Tuning an antibody against a plasmid stabilization protein

The surface this antibody covers, on a plasmid stabilization system protein from Hyphomicrobiales, spans helices and a neighboring stretch of strand. Acidic side chains lie among hydrophobic ones, offering both charged partners and places to pack.

Target: MKYTVLFSDDAEEDVAELLEYLVPAAGEKVAKRYVDRLIDYCYSFETFPERGVFSNKRPGLRLVGYRRKATIAFQVKGDVVVIARIFHRGRNIDFGDASSDLD

Starting antibody Fv: VH: QVQLVQSGAEVKKPGASVKVSCKASGYGLLFYGMNWMRQAPGQGLEWMGWINAYHDGITYADKFQGRVTFTLDTSISTAYMELSRLRSDDTAVYYCARGPLFNKYTGHISRIWGQGTLVTVSS VL: DVVMTQSPLSLPVTLGQPASISCRSSQSLLNDYGINLLHWYLQKPGQSPQLLIYLVSIRASGVPDRFSGSGSGTDFTLKISRVEAEDVGVYYCMQTLQGQPTFGQGTKLEIK

Folding the sequences together gives this model.
């Protein structure tokens, strides 16, 4: 079965904020490459999306780590995978640090 | 909160050019694609093209190719659309609209729209 | 260019009743991944358009569940299960399969 992978508005803002953080820290070329790989990994959920662990805080929400630096929060709804949030370790935005502790 | 705020209404003569600005409010970041649309009075919507700084991409709709130019000034978080050699049938409300950061499955949809800029072209 | 044809162009509806809007494309909107690139927008009076439904059936954020979309290939339908006063406006279908998005002519929904 092949799933459609969509990003919520919140997840797109998380990526935009990550880019804003990474560009001064690592340069534009490195930042874009990292983010492109992260997004490619999210798109890999179009097959076998039942990964990671369920969040104790929200029914149906799954958490999976990416390169020990990011946590992807997502849900599988029918044939759609919704990327709900992307938490990055170097940021102070979360609903608790359980996501960053999963690396 | 992210908003798109466009420049004010303009009145132009045939043959002139117009440059409409679209400022992203909140954070000064233009990593998203920016769509441009127009709507003539009492008419439907028409896509004019798209620009994306993240992918260094620009696409102009065929109807406007050679007359429209999209630019970005990321230092002030502002997108511009310039339409040259104006005709009376270019009278329309012009919209900027922010597309998805990545459009693999959706294409150039528009999630957040500016308020519109009325451009009137009359002799 | 892909031509999008809506029907009806004018849709008077009694409050609380269902409404249905048809959109037909001149070419299949199904891409190589099995996804139909068909979307719906609503333009309320005096406002900018807003995304209502994308990829045929997925409601945009904040859109009530009385709105639903269906269809495949060349034939698509937007349904409102119970029309409310705030649903008044012009509904547009739009395709994004080719690099040049095109809109339908619009369907003006009014309360009669």
């Amino acid at each position: 079965m092949k799933y459609t992978v969509l990003f919520s508005d919140d997840a797109e803002e998380d990526v935009a904020e990550l880019l804003e953080y990474l560009v001064p820290a690592a340069g534009e070329k490195v930042a874009k490459r990292y983010v492109d790989r992260l997004i490619d990994y999210c798109y890999s959920f179009e097959t076998f999306p039942e990964r990671g662990v369920f969040s104790n805080k929200r029914p149906g929400l799954r958490l999976v780590g990416y390169r020990r630096k990011a946590t992807i929060a997502f849900q599988v709804k029918g044939d759609v995978v919704v990327i709900a949030r992307i938490f990055h370790r170097g940021r102070n935005i979360d609903f608790g640090d359980a996501s960053s502790d999963l690396d | 909160q992210v908003q798109l705020v466009q420049s004010g209404a303009e009145v132009k003569k045939p043959g002139a050019s117009v440059k409409v600005s679209c400022k992203a409010s909140g954070y000064g970041l233009l990593f998203y694609g920016m769509n441009w649309m127009r709507q003539a009075p009492g008419q439907g919507l028409e896509w004019m093209g798209w620009i994306n700084a993240y992918h260094d991409g620009i696409t102009y709709a065929d109807k406007f190719q050679g007359r429209v130019t999209f630019t970005l000034d990321t230092s002030i978080s502002t997108a511009y659309m310039e339409l040259s050699r104006l005709r009376s049938d270019d009278t329309a409300v012009y919209y900027c609209a922010r597309g998805p950061l990545f459009n693999k499955y959706t294409g150039h949809i528009s999630r957040i729209w500016g308020q519109g800029t009325l451009v009137t072209v009359s002799s | 260019d892909v031509v999008m044809t809506q029907s009806p162009l004018s849709l008077p509806v009694t409050l609380g009743q269902p409404a249905s809007i048809s959109c037909r494309s001149s070419q299949s909107l199904l891409n190589d991944y099995g996804i139909n690139l068909l979307h719906w927008y609503l333009q309320k009076p005096g406002q900018s358009p807003q995304l209502l439904i994308y990829l045929v059936s997925i409601r945009a954020s904040g859109v009530p569940d009385r709105f639903s979309g269906s269809g495949s290939g060349t034939d698509f339908t937007l349904k409102i299960s119970r029309v409310e006063a705030e649903d008044v406006g012009v509904y547009y279908c739009m395709q994004t399969l080719q690099g040049q998005p095109t809109f339908g002519q619009g369907t003006k929904l009014e309360i009669k």

Antibody residues carry HC for the heavy chain or LC for the light chain, numbered sequentially along each; residues without a prefix belong to the target. All structures and effects of changes are computed predictions, not measurements. Each variant is built on and compared with the incumbent, the best design so far.

What happens with HC p.Asp56Glu, p.Tyr105Gln and p.Thr106Val? HC Tyr105 rests against Thr4, Val5 and Tyr43 and hydrogen-bonds to Glu46, while HC Asp56 grazes Lys32 and HC Thr106 grazes Leu6. Predicted affinity holds steady. The glutamine makes only glancing contacts and HC Lys104 loses its salt bridge to Glu46, so both ring and bridge seem dispensable.

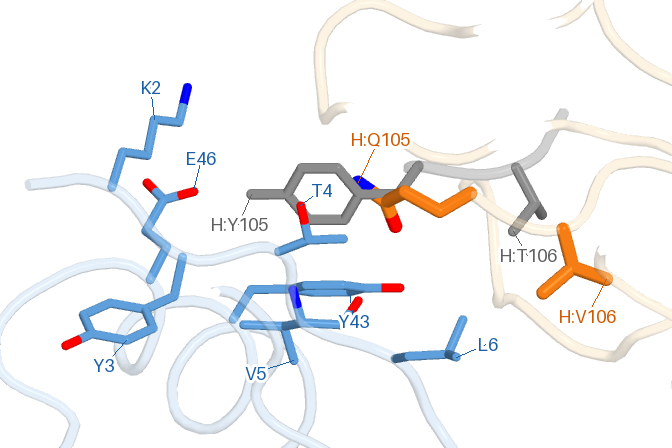
HC p.Tyr105Gln and p.Thr106Val near Thr4, Leu6 and Tyr43, with old side chains gray, new ones orange and target residues blue. Each close-up shows one of several predicted models, with close polar atoms joined by dashes; a bond that most other predictions lack is treated as absent in the text.

How do HC p.Tyr54Asp, HC p.Lys104Asp and LC p.Tyr33Phe fare? HC Tyr54 lies against Leu19 and Lys32 and hydrogen-bonds to Asp36, HC Lys104 meets Tyr43 and Glu46, and LC Tyr33 touches Lys2. Predicted affinity falls sharply, leaving no reliable model of the complex. The new aspartates may be repelled by Asp36 and Glu46.

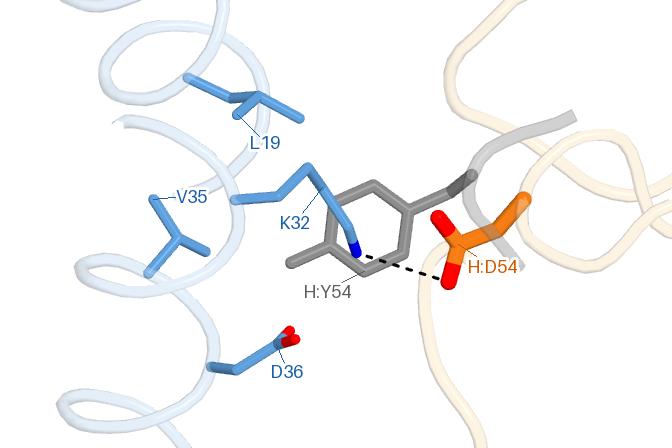
HC p.Tyr54Asp near Leu19, Lys32 and Asp36.

What about HC p.Tyr105Glu with LC p.Ile35Leu and p.Ile58Val? The tyrosine spans strand and helix, LC Ile35 sits against Thr4, and LC Ile58 brushes Leu6. The prediction hardly moves. The glutamate settles against Leu6 and the leucine keeps the Thr4 contact, which may be packing enough.

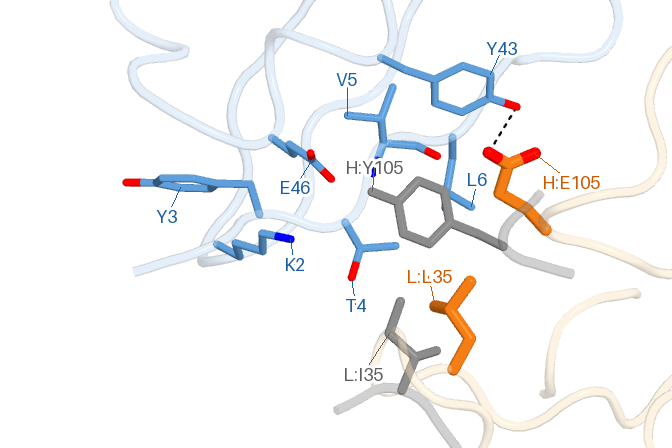
HC p.Tyr105Glu and LC p.Ile35Leu near Thr4 and Leu6.

What comes of HC p.Arg98His, HC p.Phe102Met and LC p.Ile35Tyr? The arginine forms a salt bridge with Glu13, the phenylalanine covers Val15 and Ile39, and the isoleucine meets Thr4. Predicted affinity stays level. The bridge is lost, perhaps offset as methionine also reaches Phe7 and Glu12 and tyrosine hydrogen-bonds to Thr4.

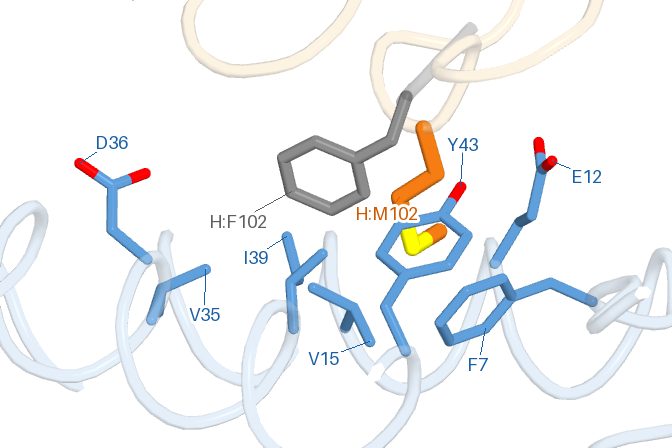
HC p.Phe102Met near Phe7, Val15 and Ile39.

Where do HC p.Arg98Gln, p.Leu101Ile and p.Tyr105Phe lead? The old residues engage Glu13, Glu12 and Val15, and the Thr4 and Tyr43 patch, respectively. Little changes in predicted affinity. The Glu13 bridge and the hydroxyl's bond to Glu46 disappear, but isoleucine keeps a backbone hydrogen bond to Glu12 and phenylalanine preserves the ring contacts, apparently enough.

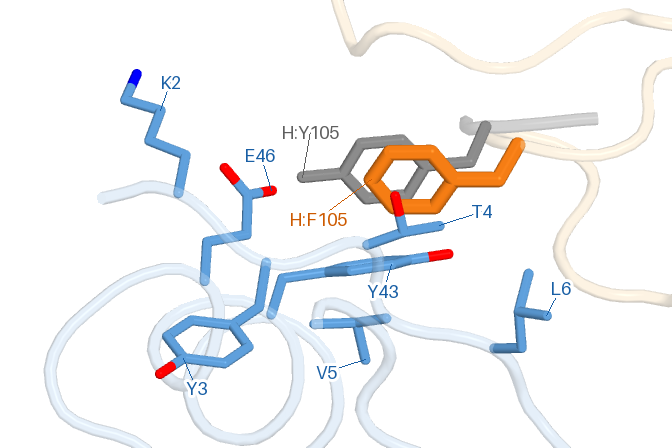
HC p.Tyr105Phe near Thr4, Val5 and Tyr43.

What follows from HC p.Lys104Pro with LC p.Ile35Val and p.Ile58Lys? The original lysine contacts Tyr43 and Glu46, and the isoleucines lie by Thr4 and Leu6. Predicted affinity falls, and the antibody cannot be placed with confidence. Proline may distort the CDR-H3 loop, though its effect is not isolated.

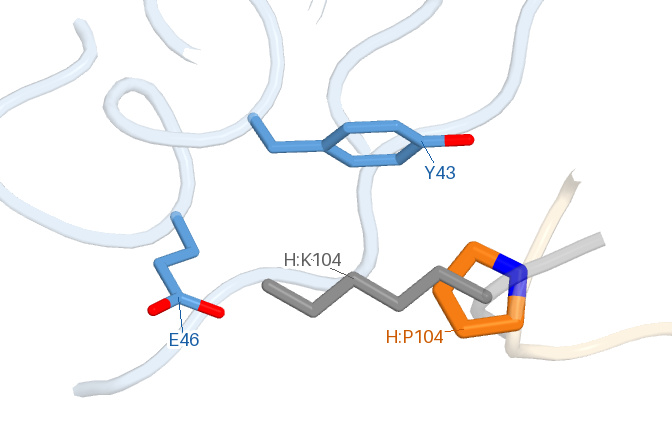
HC p.Lys104Pro near Tyr43 and Glu46.

How about HC p.Phe31Tyr, HC p.Lys104Tyr and LC p.Tyr33Lys? HC Phe31 covers Leu19 and Glu20, HC Lys104 pairs with Glu46, and LC Tyr33 touches Lys2. Predicted affinity is about the same. Both new tyrosines retain their predecessors' packing, which may cushion the lost bridge and the like charges of LC Lys33 and Lys2.

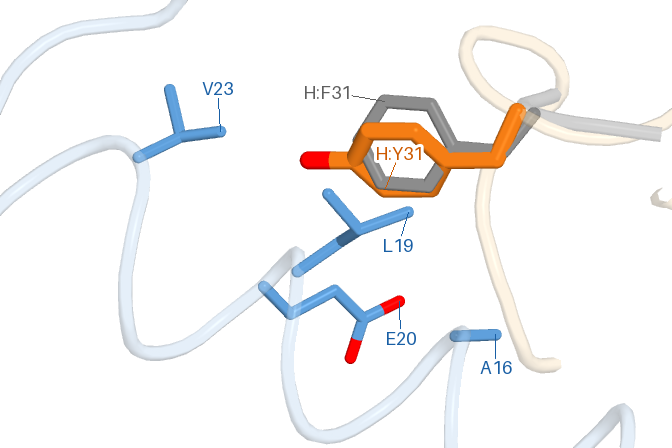
HC p.Phe31Tyr near Leu19 and Glu20.

What do HC p.Ala53Ser and p.Thr106Ser do? The original residues only skim Lys32 and Leu6. There is no appreciable shift in predicted affinity. HC Ser53 still skims Lys32 and HC Ser106 makes no lasting contact, suggesting peripheral positions.

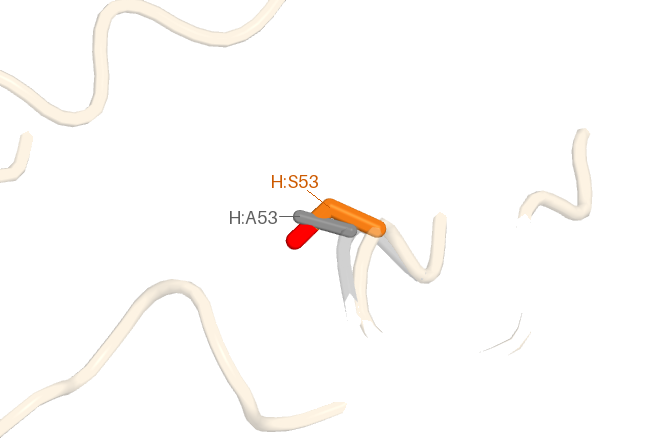
HC p.Ala53Ser, with no target residue close enough to draw.

And HC p.Tyr105Asp with p.Arg111His? The tyrosine lies along the strand and bonds to Glu46, while the arginine forms a salt bridge with Asp9. Predicted affinity falls, with no dependable structure to inspect. Since HC position 105 tolerates even glutamate, suspicion rests on losing the arginine, although the shorter aspartate could contribute.

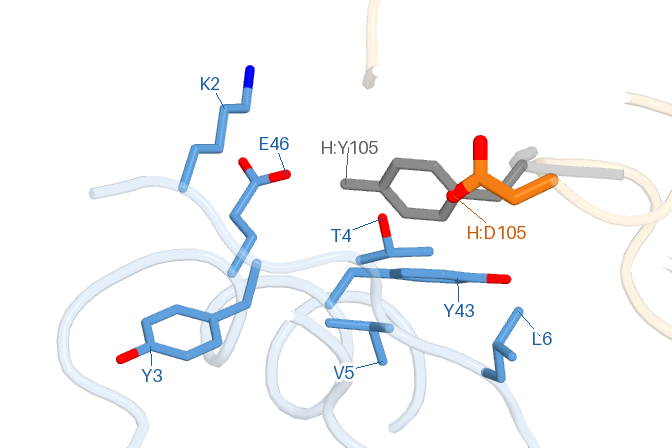
HC p.Tyr105Asp near Thr4, Tyr43 and Glu46.

What results from HC p.Leu101Asn with LC p.Tyr33Lys and p.Ile58Arg? The leucine presses against Glu12 and Val15, the tyrosine touches Lys2, and the isoleucine brushes Leu6. Predicted affinity rises, making this the incumbent. LC Lys33 bridges to Glu46 despite nearby Lys2, LC Arg58 lies against Leu6, and HC Asn101 keeps the backbone bond to Glu12 as HC Pro100 and HC Phe102 close around that glutamate. The same lysine brought no gain in an earlier variant, so the combination probably matters.

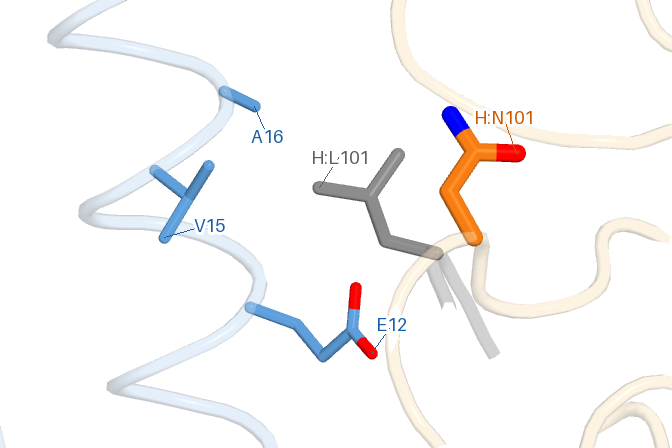
HC p.Leu101Asn near Glu12, Val15 and Ala16.

How do HC p.Phe31Tyr and p.Tyr32Trp play out? The phenylalanine covers Ala16, Leu19 and Glu20, while HC Tyr32 touches Ala16 and hydrogen-bonds to Glu13. Both changes are kept, as predicted affinity rises. Tryptophan trades that bond for packing across Glu12, Glu13 and Ala16, HC Tyr31 retains the old contacts, and the HC Gly28 backbone bonds to Glu20. The broad indole is the likelier contributor, since HC Tyr31 also appeared in a neutral variant.

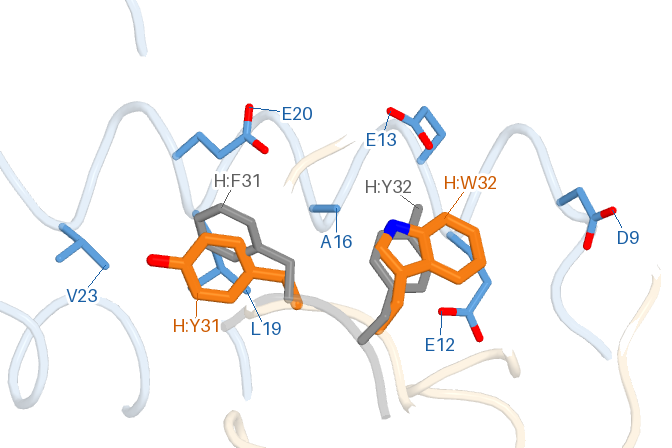
HC p.Phe31Tyr and p.Tyr32Trp near Glu13, Ala16 and Glu20.

What happens with HC p.Arg98Leu, HC p.Lys104Ile and LC p.Ile35Leu? The old residues pair with Glu13, pair with Glu46 and touch Thr4, respectively. Predicted affinity falls. Both salt bridges vanish, and HC Tyr31 slips off Leu19 and Glu20. Earlier variants tolerated losing HC Arg98, so any cost there may be specific to leucine or to this incumbent.

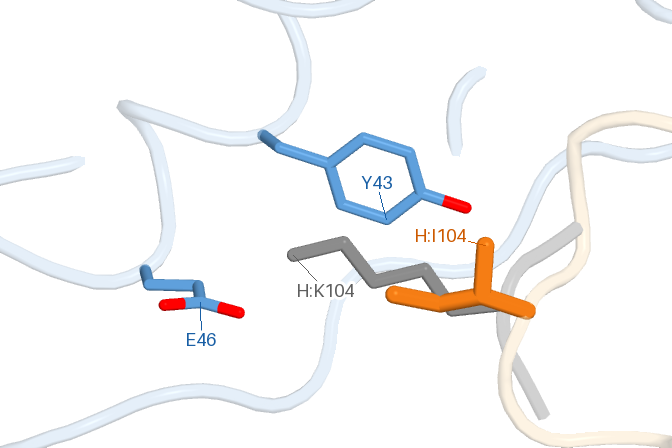
HC p.Lys104Ile near Tyr43 and Glu46.

What about HC p.Lys104Ile with LC p.Ile35Val? Again the lysine starts against Tyr43 and Glu46, and LC Ile35 against Thr4. Predicted affinity holds, and the incumbent stays. HC Ile104 preserves the packing and backbone bond to Tyr43, while valine just reaches Thr4. This points toward HC Leu98 as the previous variant's liability.

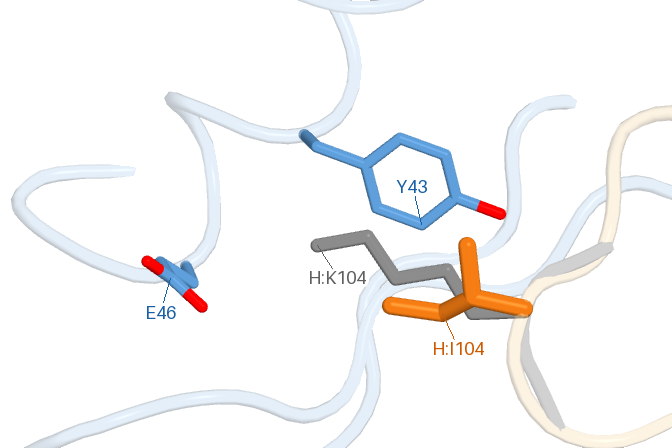
HC p.Lys104Ile beside Tyr43 and Glu46.

Where do HC p.Gly28Asn, p.Lys104Ile and p.Gly107Lys lead? HC Gly28 bonds to Glu20 through its backbone, HC Lys104 meets Tyr43 and Glu46, and HC Gly107 has no stable partner. A rise in predicted affinity carries all three forward. Asparagine both hydrogen-bonds to and rests against Glu20, a plausible source of the gain, while isoleucine holds Tyr43. HC Lys107 finds no partner, though its charge may suit the acidic surface.

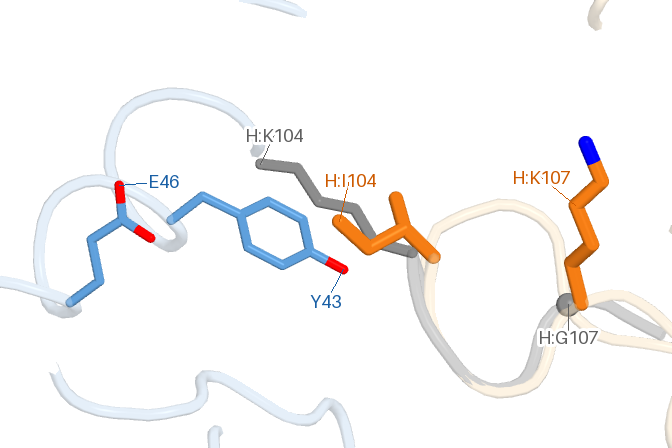
HC p.Lys104Ile and p.Gly107Lys, shown with Tyr43 and Glu46.

What comes of HC p.Asn28His and LC p.Leu55Tyr? The asparagine holds Glu20 and the leucine sits against Leu6. Predicted affinity falls steeply. Histidine scarcely reaches Glu20, whereas tyrosine still meets Leu6. The lost hydrogen bond is a likely cause, but the tyrosine's bulk cannot be excluded.

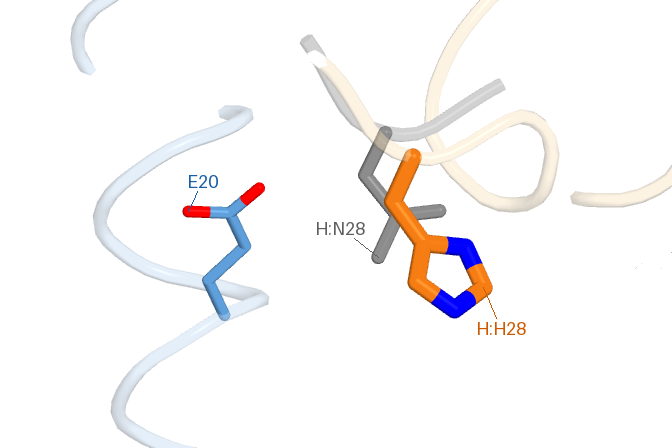
HC p.Asn28His near Glu20.

How do HC p.Pro100Val, p.Phe102Leu and p.Tyr105Leu fare? Proline touches Glu12, phenylalanine nestles among Glu12, Val15, Val35 and Ile39, and tyrosine covers Thr4 and Leu6. The fall in predicted affinity is large. HC Val100 and HC Leu105 make only faint contact, and HC Leu102 gains Phe7 but loses Val35. Looser packing along the loop probably adds up.

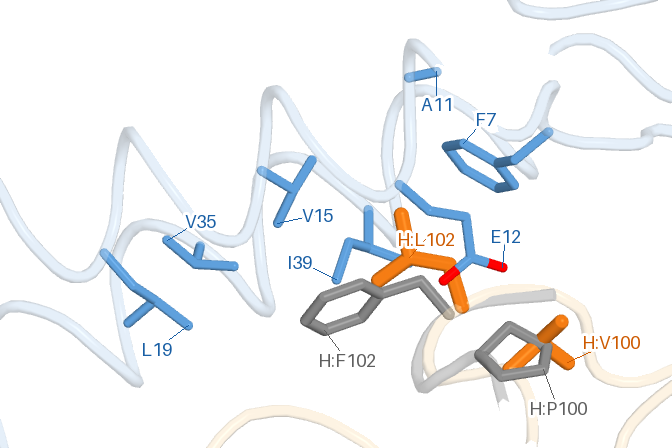
HC p.Phe102Leu and p.Pro100Val near Glu12, Val15, Val35 and Ile39.

What do HC p.His55Tyr, LC p.Ile35Val and LC p.Arg58Gln do? The histidine has no regular contact, while the others meet Thr4 and Leu6. Predicted affinity is essentially unchanged. Tyrosine grazes Asp36 and both LC contacts survive, suggesting that LC position 58 needs no charge.

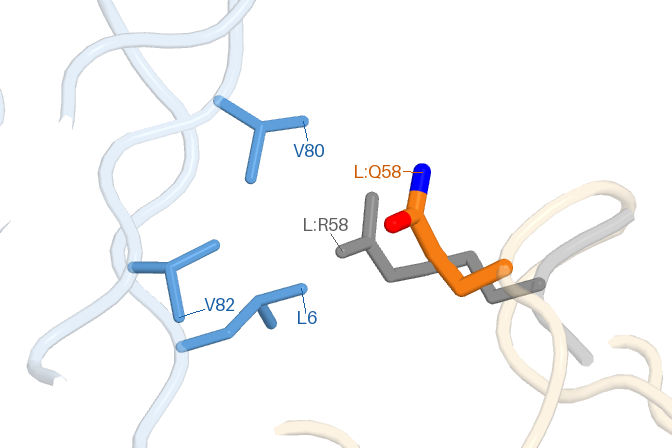
LC p.Arg58Gln near Leu6, Val80 and Val82.

The best design overall carries HC p.Gly28Asn, p.Phe31Tyr, p.Tyr32Trp, p.Leu101Asn, p.Lys104Ile and p.Gly107Lys, plus LC p.Tyr33Lys and p.Ile58Arg. Its interface is confidently modelled, and its predicted affinity is far above the starting antibody's.

Final sequence: VH: QVQLVQSGAEVKKPGASVKVSCKASGYNLLYWGMNWMRQAPGQGLEWMGWINAYHDGITYADKFQGRVTFTLDTSISTAYMELSRLRSDDTAVYYCARGPNFNIYTKHISRIWGQGTLVTVSS VL: DVVMTQSPLSLPVTLGQPASISCRSSQSLLNDKGINLLHWYLQKPGQSPQLLIYLVSRRASGVPDRFSGSGSGTDFTLKISRVEAEDVGVYYCMQTLQGQPTFGQGTKLEIK

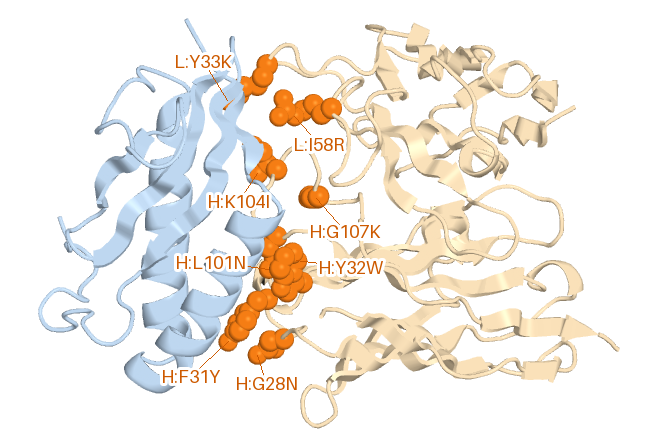
The final complex, with the target pale blue, the antibody pale orange and changed side chains as orange spheres.

Against this target, the predictions favor aromatic packing on the helices with polar partners for their acids. That means tyrosine at HC 31, tryptophan at HC 32, tyrosine at HC 54 by Asp36, and a large hydrophobic residue such as phenylalanine at HC 102 among Val15, Val35 and Ile39. Around them, HC Asn28 bonds to Glu20, the CDR-H3 backbone bonds to Glu12 and Tyr43, and HC Arg98, HC Arg111 and LC Lys33 pair with Glu13, Asp9 and Glu46. HC 104 seems to need packing against Tyr43 more than charge, and the strand contacts at LC 35 and LC 58 accept several side chains.

Because the changes come in groups, the warnings are tentative. The predictions disfavor aspartates beside the target's acids, proline at HC 104, leucine at HC 98, giving up the bonds to Glu20 or Asp9, and loosening several CDR-H3 contacts at once.